Interviewer: The target is cytochrome c from Terriglobus albidus: MRRLLMLTLMATSTLGAAVTADRLTELRARMDALQDMRDDLRDALDTKDGAKTAALSGEIVRLLQQDQAVWKEQGFDDVLKINQGTIELAEKIGSQAKNGETQHALESYLALQKSCASCHDLHPEKRVH

The starting nanobody, numbered sequentially along its chain, is: QVQLVESGGGPVEAGGSLRLSCAASGRFSAAYIFAWFRQAPGKEREFLSVLRWVFNETSIADSVKGRFTMSRDPAKITVYLQMNGLKPEDTAVYYCAAVFVSPGLRYSRPEDYDDWGQGTQVTVSS

In silico complex, binder last:
């Protein structure tokens, strides 16, 4: 009985590590794509390309919404609050771009960058299991 | 701007299968959208499938749904078209296309795409 329980606990631990590794892989892929798109978003703002700015903002909102589902499932309330604020900033950039409000969109972009940095400072990828 | 190179075309018997590849190079971004089109002799280019790279999301034209699937390999920056149950009417030049994400849903129109491969011939015999 004790040997079987120890084998079960070792197997359970191994399975939990595999699930965490898969989730971390998905999160890292989204973080890489998000970084790539934030760089493209800055380029679009610098060239005053409102159509590209709006399109990239929509993609960023979708990426952040997929992350939000993970933070909610994990119960990371601190990360959830920051991520929700980041989503709202990305939506604001898109709306401002559609309205031709280029300077306001740049200001919202800078706030989005600060919000992303605040989330990274919490190291949520190290907390996921 | 991305450069696109298709491969994997050729002759195949009816009922057979082929997998087409489209390797992308140059200035790639996760924000690109990829599509497959085909053009039979004397016809306009026909939309087959689209993939949104960042989400790995695909949509397949009704005419080939259930037989054709689109996929990607992120390590090779390559998209694929798996074609099963091939028929003589699938004979065409197959094209890969790419465009940077734009507002609204863009699919089914060749003019929506900025970058095109040279095409690969698929010939399905009876």
């Amino acid at each position: 009985m004790r040997r079987l329980l120890m084998l079960t606990l070792m197997a359970t631990s191994t399975l939990g590590a595999a699930v965490t590794a898969d989730r971390l892989t998905e999160l890292r892929a989204r973080m890489d794509a998000l970084q790539d798109m934030r760089d493209d978003l800055r380029d679009a703002l610098d060239t005053k390309d409102g159509a590209k700015t709006a399109a990239l903002s929509g993609e960023i909102v979708r990426l952040l919404q997929q992350d939000q589902a993970v933070w909610k499932e994990q119960g990371f309330d601190d990360v959830l609050k920051i991520n929700q604020g980041t989503i709202e900033l990305a939506e604001k950039i898109g709306s401002q771009a559609k309205n031709g409000e280029t300077q306001h969109a740049l200001e919202s972009y800078l706030a989005l960058q600060k919000s992303c940095a605040s989330c990274h400072d919490l190291h949520p990828e190290k907390r996921v299991h | 701007q991305v450069q696109l190179v298709e491969s994997g075309g050729g002759p195949v018997e009816a009922g057979g299968s082929l997998r087409l590849s489209c390797a992308a190079s140059g200035r790639f971004s996760a924000a690109y959208i990829f599509a497959w089109f085909r053009q039979a002799p004397g016809k306009e280019r026909e939309f087959l499938s689209v993939l949104r790279w960042v989400f790995n999301e695909t949509s397949i034209a009704d005419s080939v749904k259930g037989r054709f699937t689109m996929s990607r390999d992120p390590a090779k920056i390559t998209v694929y078209l798996q074609m099963n149950g091939l028929k003589p009417e699938d004979t065409a030049v197959y094209y890969c296309a790419a465009v940077f994400v734009s507002p609204g849903l863009r699919y089914s129109r060749p003019e929506d795409y900025d970058d095109w491969g040279q095409g690969t011939q698929v010939t399905v015999s009876s």

Designer: All structures and binding changes here are computed predictions, not laboratory measurements.

Interviewer: What does S29N/V101T do to the nanobody?

Designer: It is predicted to diminish binding sharply. S29 in CDR1 hydrogen-bonds to target D40, and V101 in CDR3 rests against target A55 and E59. Asparagine lengthens the first and threonine makes the second more polar, but with no reliable pose, neither can be singled out.

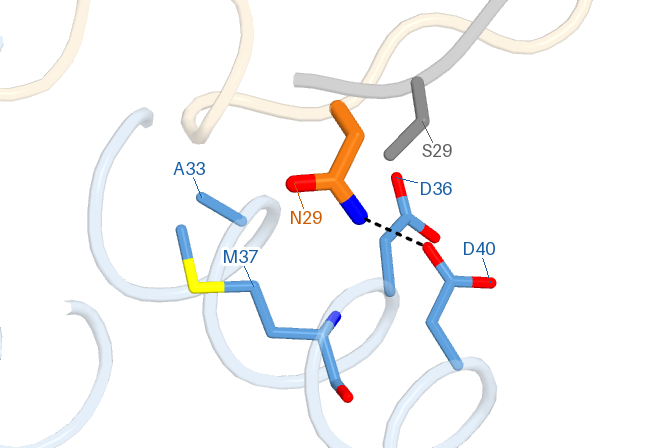
S29N near target D36 and D40, with the old side chain gray, the new one orange and target residues blue. In every panel, a dashed line is a polar contact in that particular model; some don't hold up in repeat predictions, and the text doesn't count them.

Interviewer: And F55Y/F100L/S102D?

Designer: Predicted binding diminishes greatly, leaving the new contacts unknown. F55 in CDR2 lies against target R62, L63 and Q66, and F100 against target D40, K52 and L56. Altering both rings may disturb that packing, while S102D adds charge beside target A55.

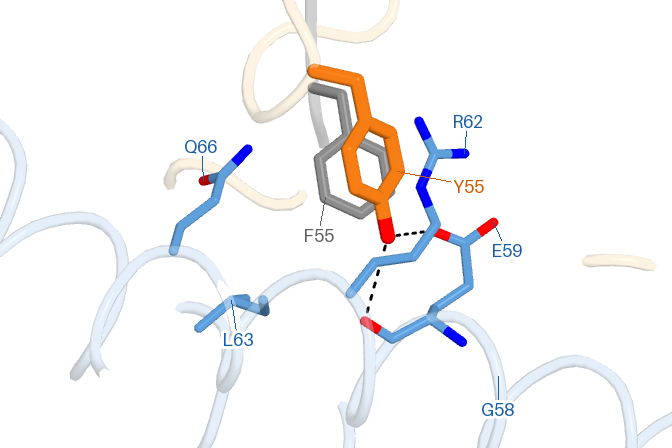
F55Y beside target R62, L63 and Q66.

Interviewer: How does S29A/A30E/P103F fare?

Designer: It is also predicted to diminish binding steeply. Alanine cannot keep the hydrogen bond to target D40. Larger side chains replace A30, against target A33, and P103, against target A51, so crowding is possible too.

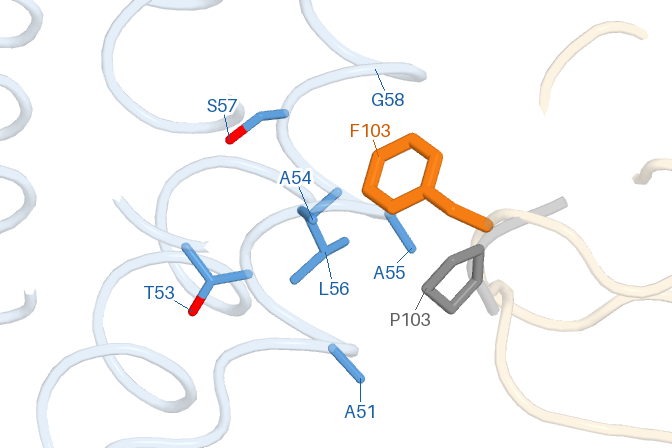
P103F near target A51 and A55, overlaid on the earlier pose.

Interviewer: What about F100W/V101S/G104F, all in CDR3?

Designer: The model predicts heavily diminished binding. Tryptophan needs more room by target L56, and serine offers target A55 less nonpolar surface. G104 has no lasting contact, though replacing glycine could restrict the loop.

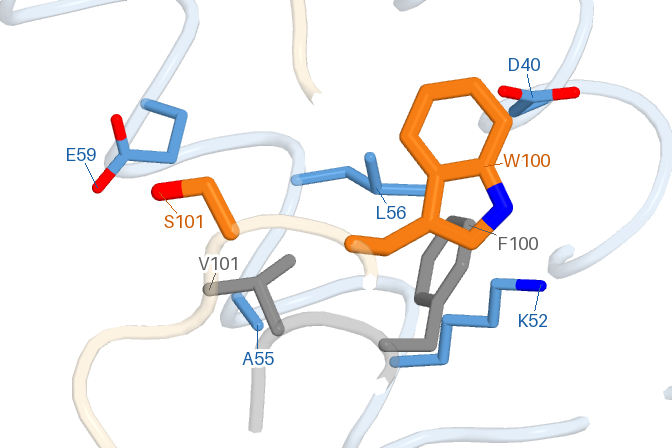
F100W/V101S near target D40, K52, A55, L56 and E59.

Interviewer: And R27L/V101I?

Designer: This variant is predicted to diminish binding. Leucine cannot form the salt bridge from R27 in CDR1 to target D43, a plausible cost. Without a dependable pose, the isoleucine's effect is unclear.

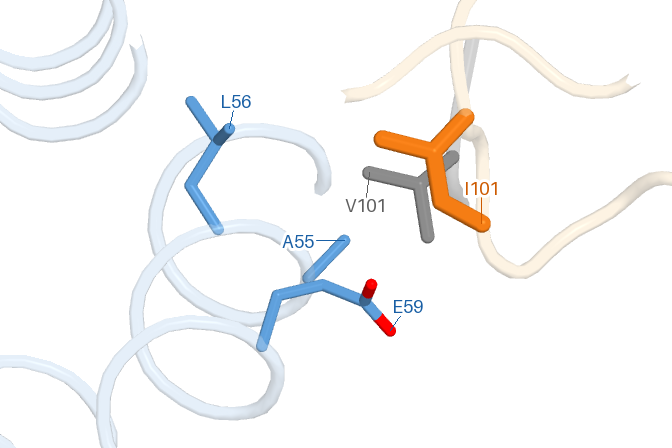
V101I beside target A55, L56 and E59.

Interviewer: What happens with A31F/Y107T?

Designer: It is predicted to boost binding, and becomes the working design. In CDR1, A31 touches only target M37, whereas phenylalanine also reaches D40, L56, E59 and I60, apparently filling a largely hydrophobic patch between helices. Position 107 makes no lasting contact either way, but the edits aren't separated.

Elsewhere, binder N56 gains a hydrogen bond and framework R72 a salt bridge, both to target E26, and binder A30 meets target M37. Binder V54 loses target L63, and V101 loses target E59.

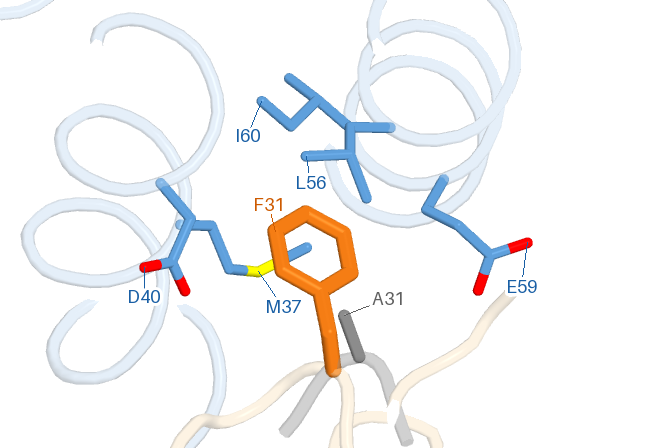
A31F among target M37, D40, L56, E59 and I60.

Interviewer: From there, what does V54S/E57D/P103R do?

Designer: Binding is predicted to diminish drastically, with no trustworthy pose. In CDR2, serine puts a polar group against target M37, and the shorter aspartate may strain the salt bridge to target R62. Arginine brings bulk and charge where proline meets target A51 and A55.

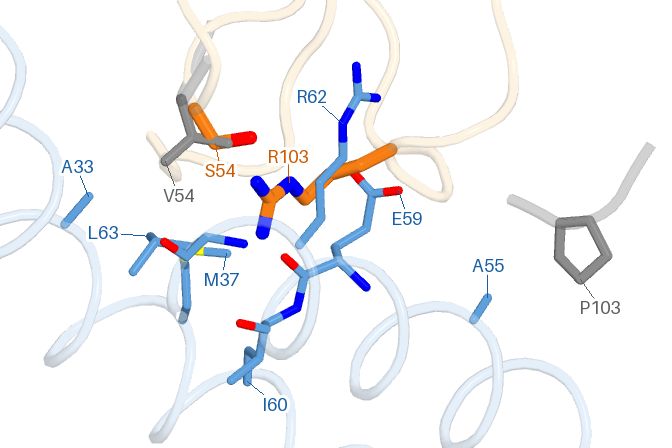
P103R/V54S near target M37, A55 and L63, overlaid on the earlier pose.

Interviewer: And A30G/D112N?

Designer: The pair is predicted to diminish binding severely. Glycine removes a methyl group touching target A33 and M37, while D112 in CDR3 has no regular target contact. These contacts don't reveal why the loss is so large.

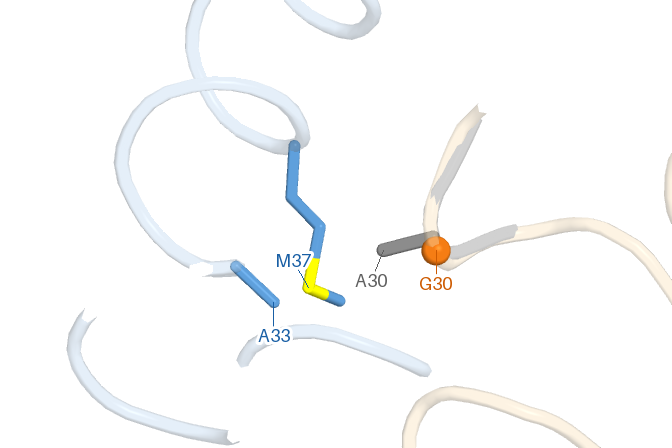
A30G beside target A33 and M37, overlaid on the earlier pose.

Interviewer: How about S29M/F31I?

Designer: Predicted binding diminishes sharply. Methionine gives up the hydroxyl that bonds to target D40, and isoleucine may not span the patch from target M37 to I60 as the ring does.

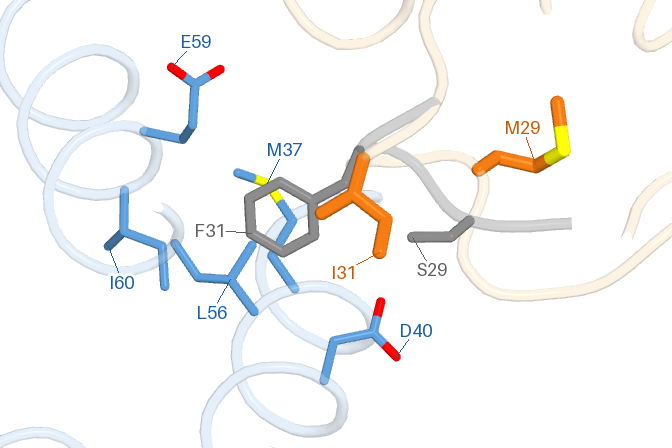
F31I/S29M near target M37, D40 and I60, overlaid on the earlier pose.

Interviewer: What about F31R/F55S?

Designer: That is predicted to diminish binding greatly. Arginine might pair with target D40 or E59, but would bring charge among M37, L56 and I60. Serine offers little to replace F55's packing along target E59, R62, L63 and Q66.

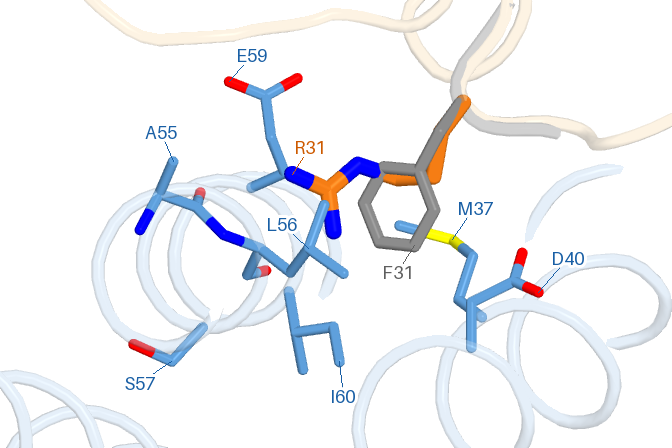
F31R near target M37, D40, L56 and E59, overlaid on the earlier pose.

Interviewer: And F55I/N56Y?

Designer: It is predicted to diminish binding, though the complex keeps a defined pose. I55 still touches target R62, L63 and Q66, adding a backbone hydrogen bond to Q66, but loses E59. Y56 rests on target E26 without asparagine's hydrogen bond. Those losses seem to outweigh the regained contacts of binder V54 with target L63 and binder V101 with target E59.

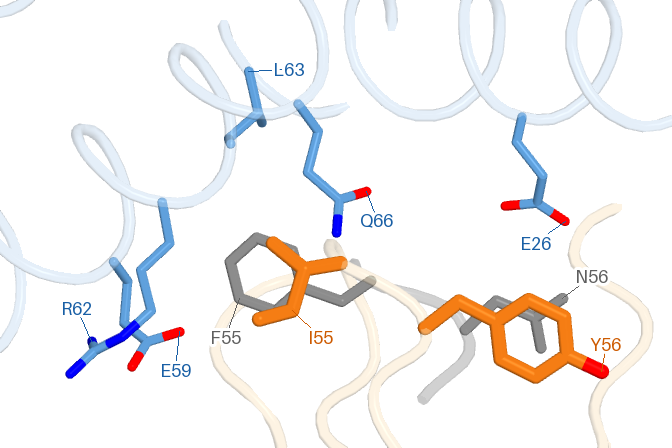
F55I/N56Y beside target E26, R62, L63 and Q66.

Interviewer: What does F31I/F55R give?

Designer: A prediction of strongly diminished binding. Both rings leave their packing sites, and the new arginine could be repelled by target R62, although no reliable pose confirms that.

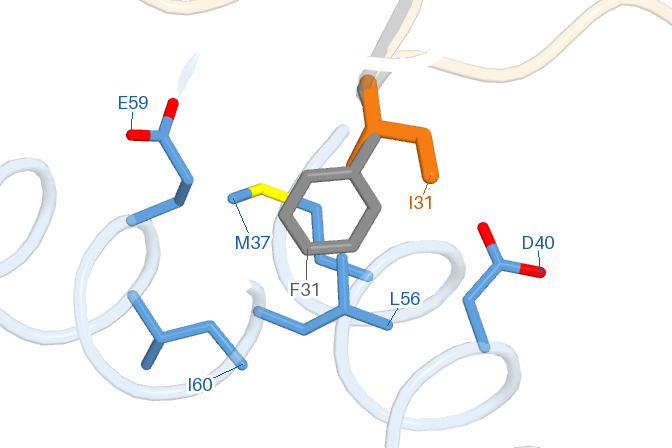
F31I among target M37, L56 and I60, overlaid on the earlier pose.

Interviewer: And F55R paired differently, as S29T/F55R?

Designer: Binding is again predicted to diminish steeply, even with F31 intact. That adds suspicion to arginine beside target R62 and L63. However, threonine keeps a hydroxyl while adding a methyl that could disturb the bond to target D40.

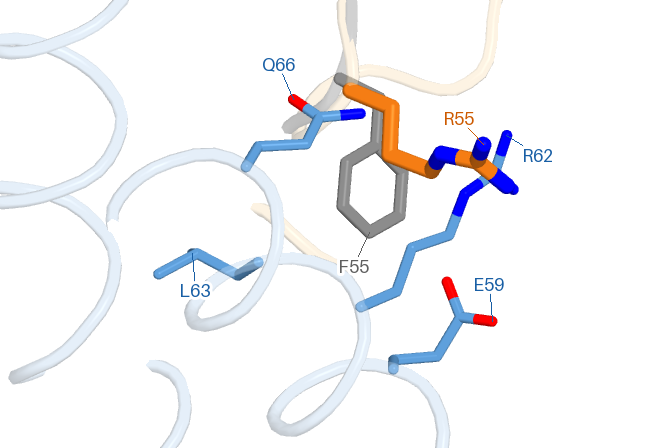
F55R near target E59, R62, L63 and Q66, overlaid on the earlier pose.

Interviewer: How does F31V/F55D/E57Y do?

Designer: It is predicted to diminish binding heavily. Valine likely underfills the patch at target M37, aspartate puts charge near target L63 and E59, and tyrosine cannot keep the salt bridge to target R62.

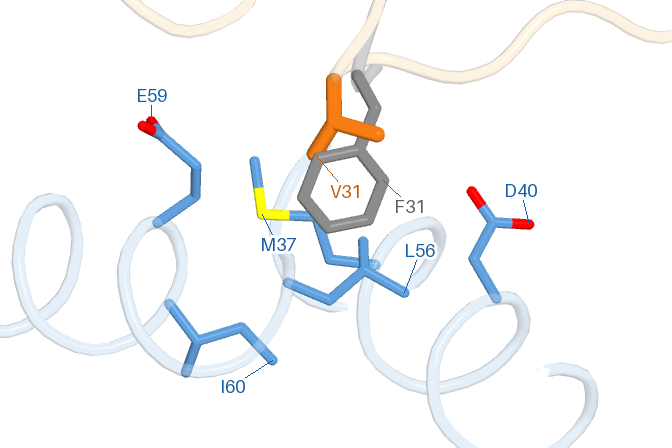
F31V among target M37, D40, L56, E59 and I60.

Interviewer: And F31L/R52H/E57D?

Designer: Predicted binding diminishes drastically. Leucine stays hydrophobic but lacks the flat ring against target M37 and L56. The shorter histidine and aspartate may also break CDR2's salt bridges, from R52 to target E59 and from E57 to target R62.

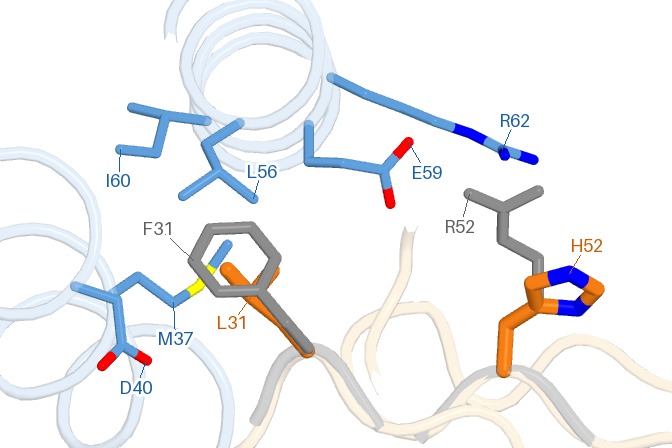
F31L/R52H near target M37, E59 and R62, overlaid on the earlier pose.

Interviewer: What about A30G/V99I/V101I?

Designer: This variant is predicted to boost binding greatly, and becomes the working design. Where V101 only grazes target L56 and E59, the larger isoleucine settles against them. G30 just brushes target A33 and M37, and position 99 still has no lasting contact. Binder V54 gains target R30 and L63, while P103 loses target A55.

Closer packing may explain the gain, but no edit is isolated. A30G and V101I each appeared in a losing variant, so the accompanying residues evidently matter.

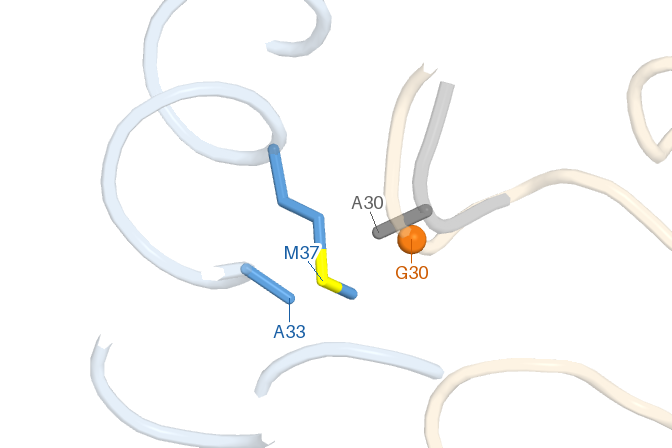
A30G beside target A33 and M37.

Interviewer: And S29N/R52G?

Designer: It is predicted to diminish binding sharply. Glycine removes the salt bridge to target E59, and ending R52's like-charge proximity to target R62 apparently doesn't compensate. Asparagine may also fit target D40 less well than serine.

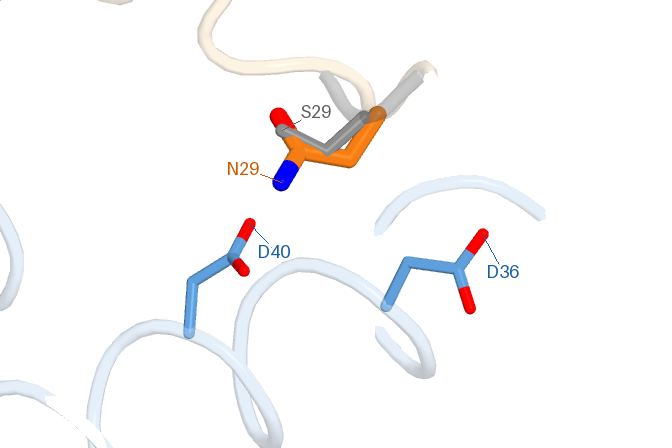
S29N near target D36 and D40, overlaid on the earlier pose.

Interviewer: Which design is best overall?

Designer: The one carrying A30G/A31F/V99I/V101I/Y107T, predicted to boost binding greatly over the start, with a confidently modelled interface: QVQLVESGGGPVEAGGSLRLSCAASGRFSGFYIFAWFRQAPGKEREFLSVLRWVFNETSIADSVKGRFTMSRDPAKITVYLQMNGLKPEDTAVYYCAAIFISPGLRTSRPEDYDDWGQGTQVTVSS

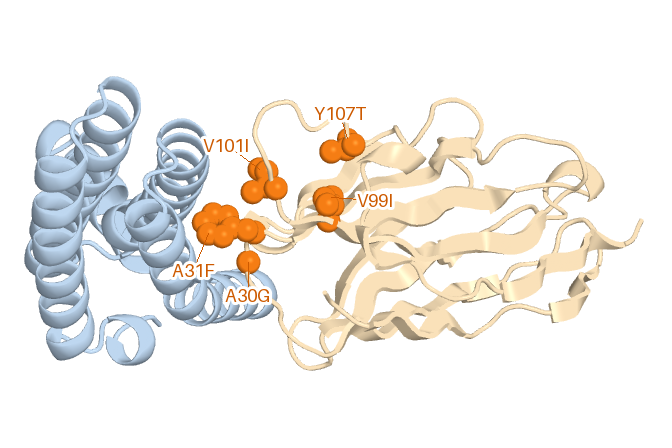
The final complex, target pale blue and binder pale orange, with side chains that differ from the start as orange spheres.

Interviewer: What does this target want from a binder?

Designer: The predictions favor hydrophobic packing on its helices. That means phenylalanine at binder position 31 against target M37, L56 and I60, and at 55 along target R62, L63 and Q66. F100 and I101 cover target L56, V54 meets target M37 and L63, and P103 rests on target A51.

Around that core, they favor matched polar partners. Binder S29 and R27 both engage target D40 in the final design. Binder R52 pairs with target E59, E57 with target R62, and N56 and R72 with target E26.

They disfavor variants that shrink or charge the rings at 31 and 55, replace S29, or shorten the salt-bridging side chains. Since edits always came in groups, these preferences are inferences from combinations.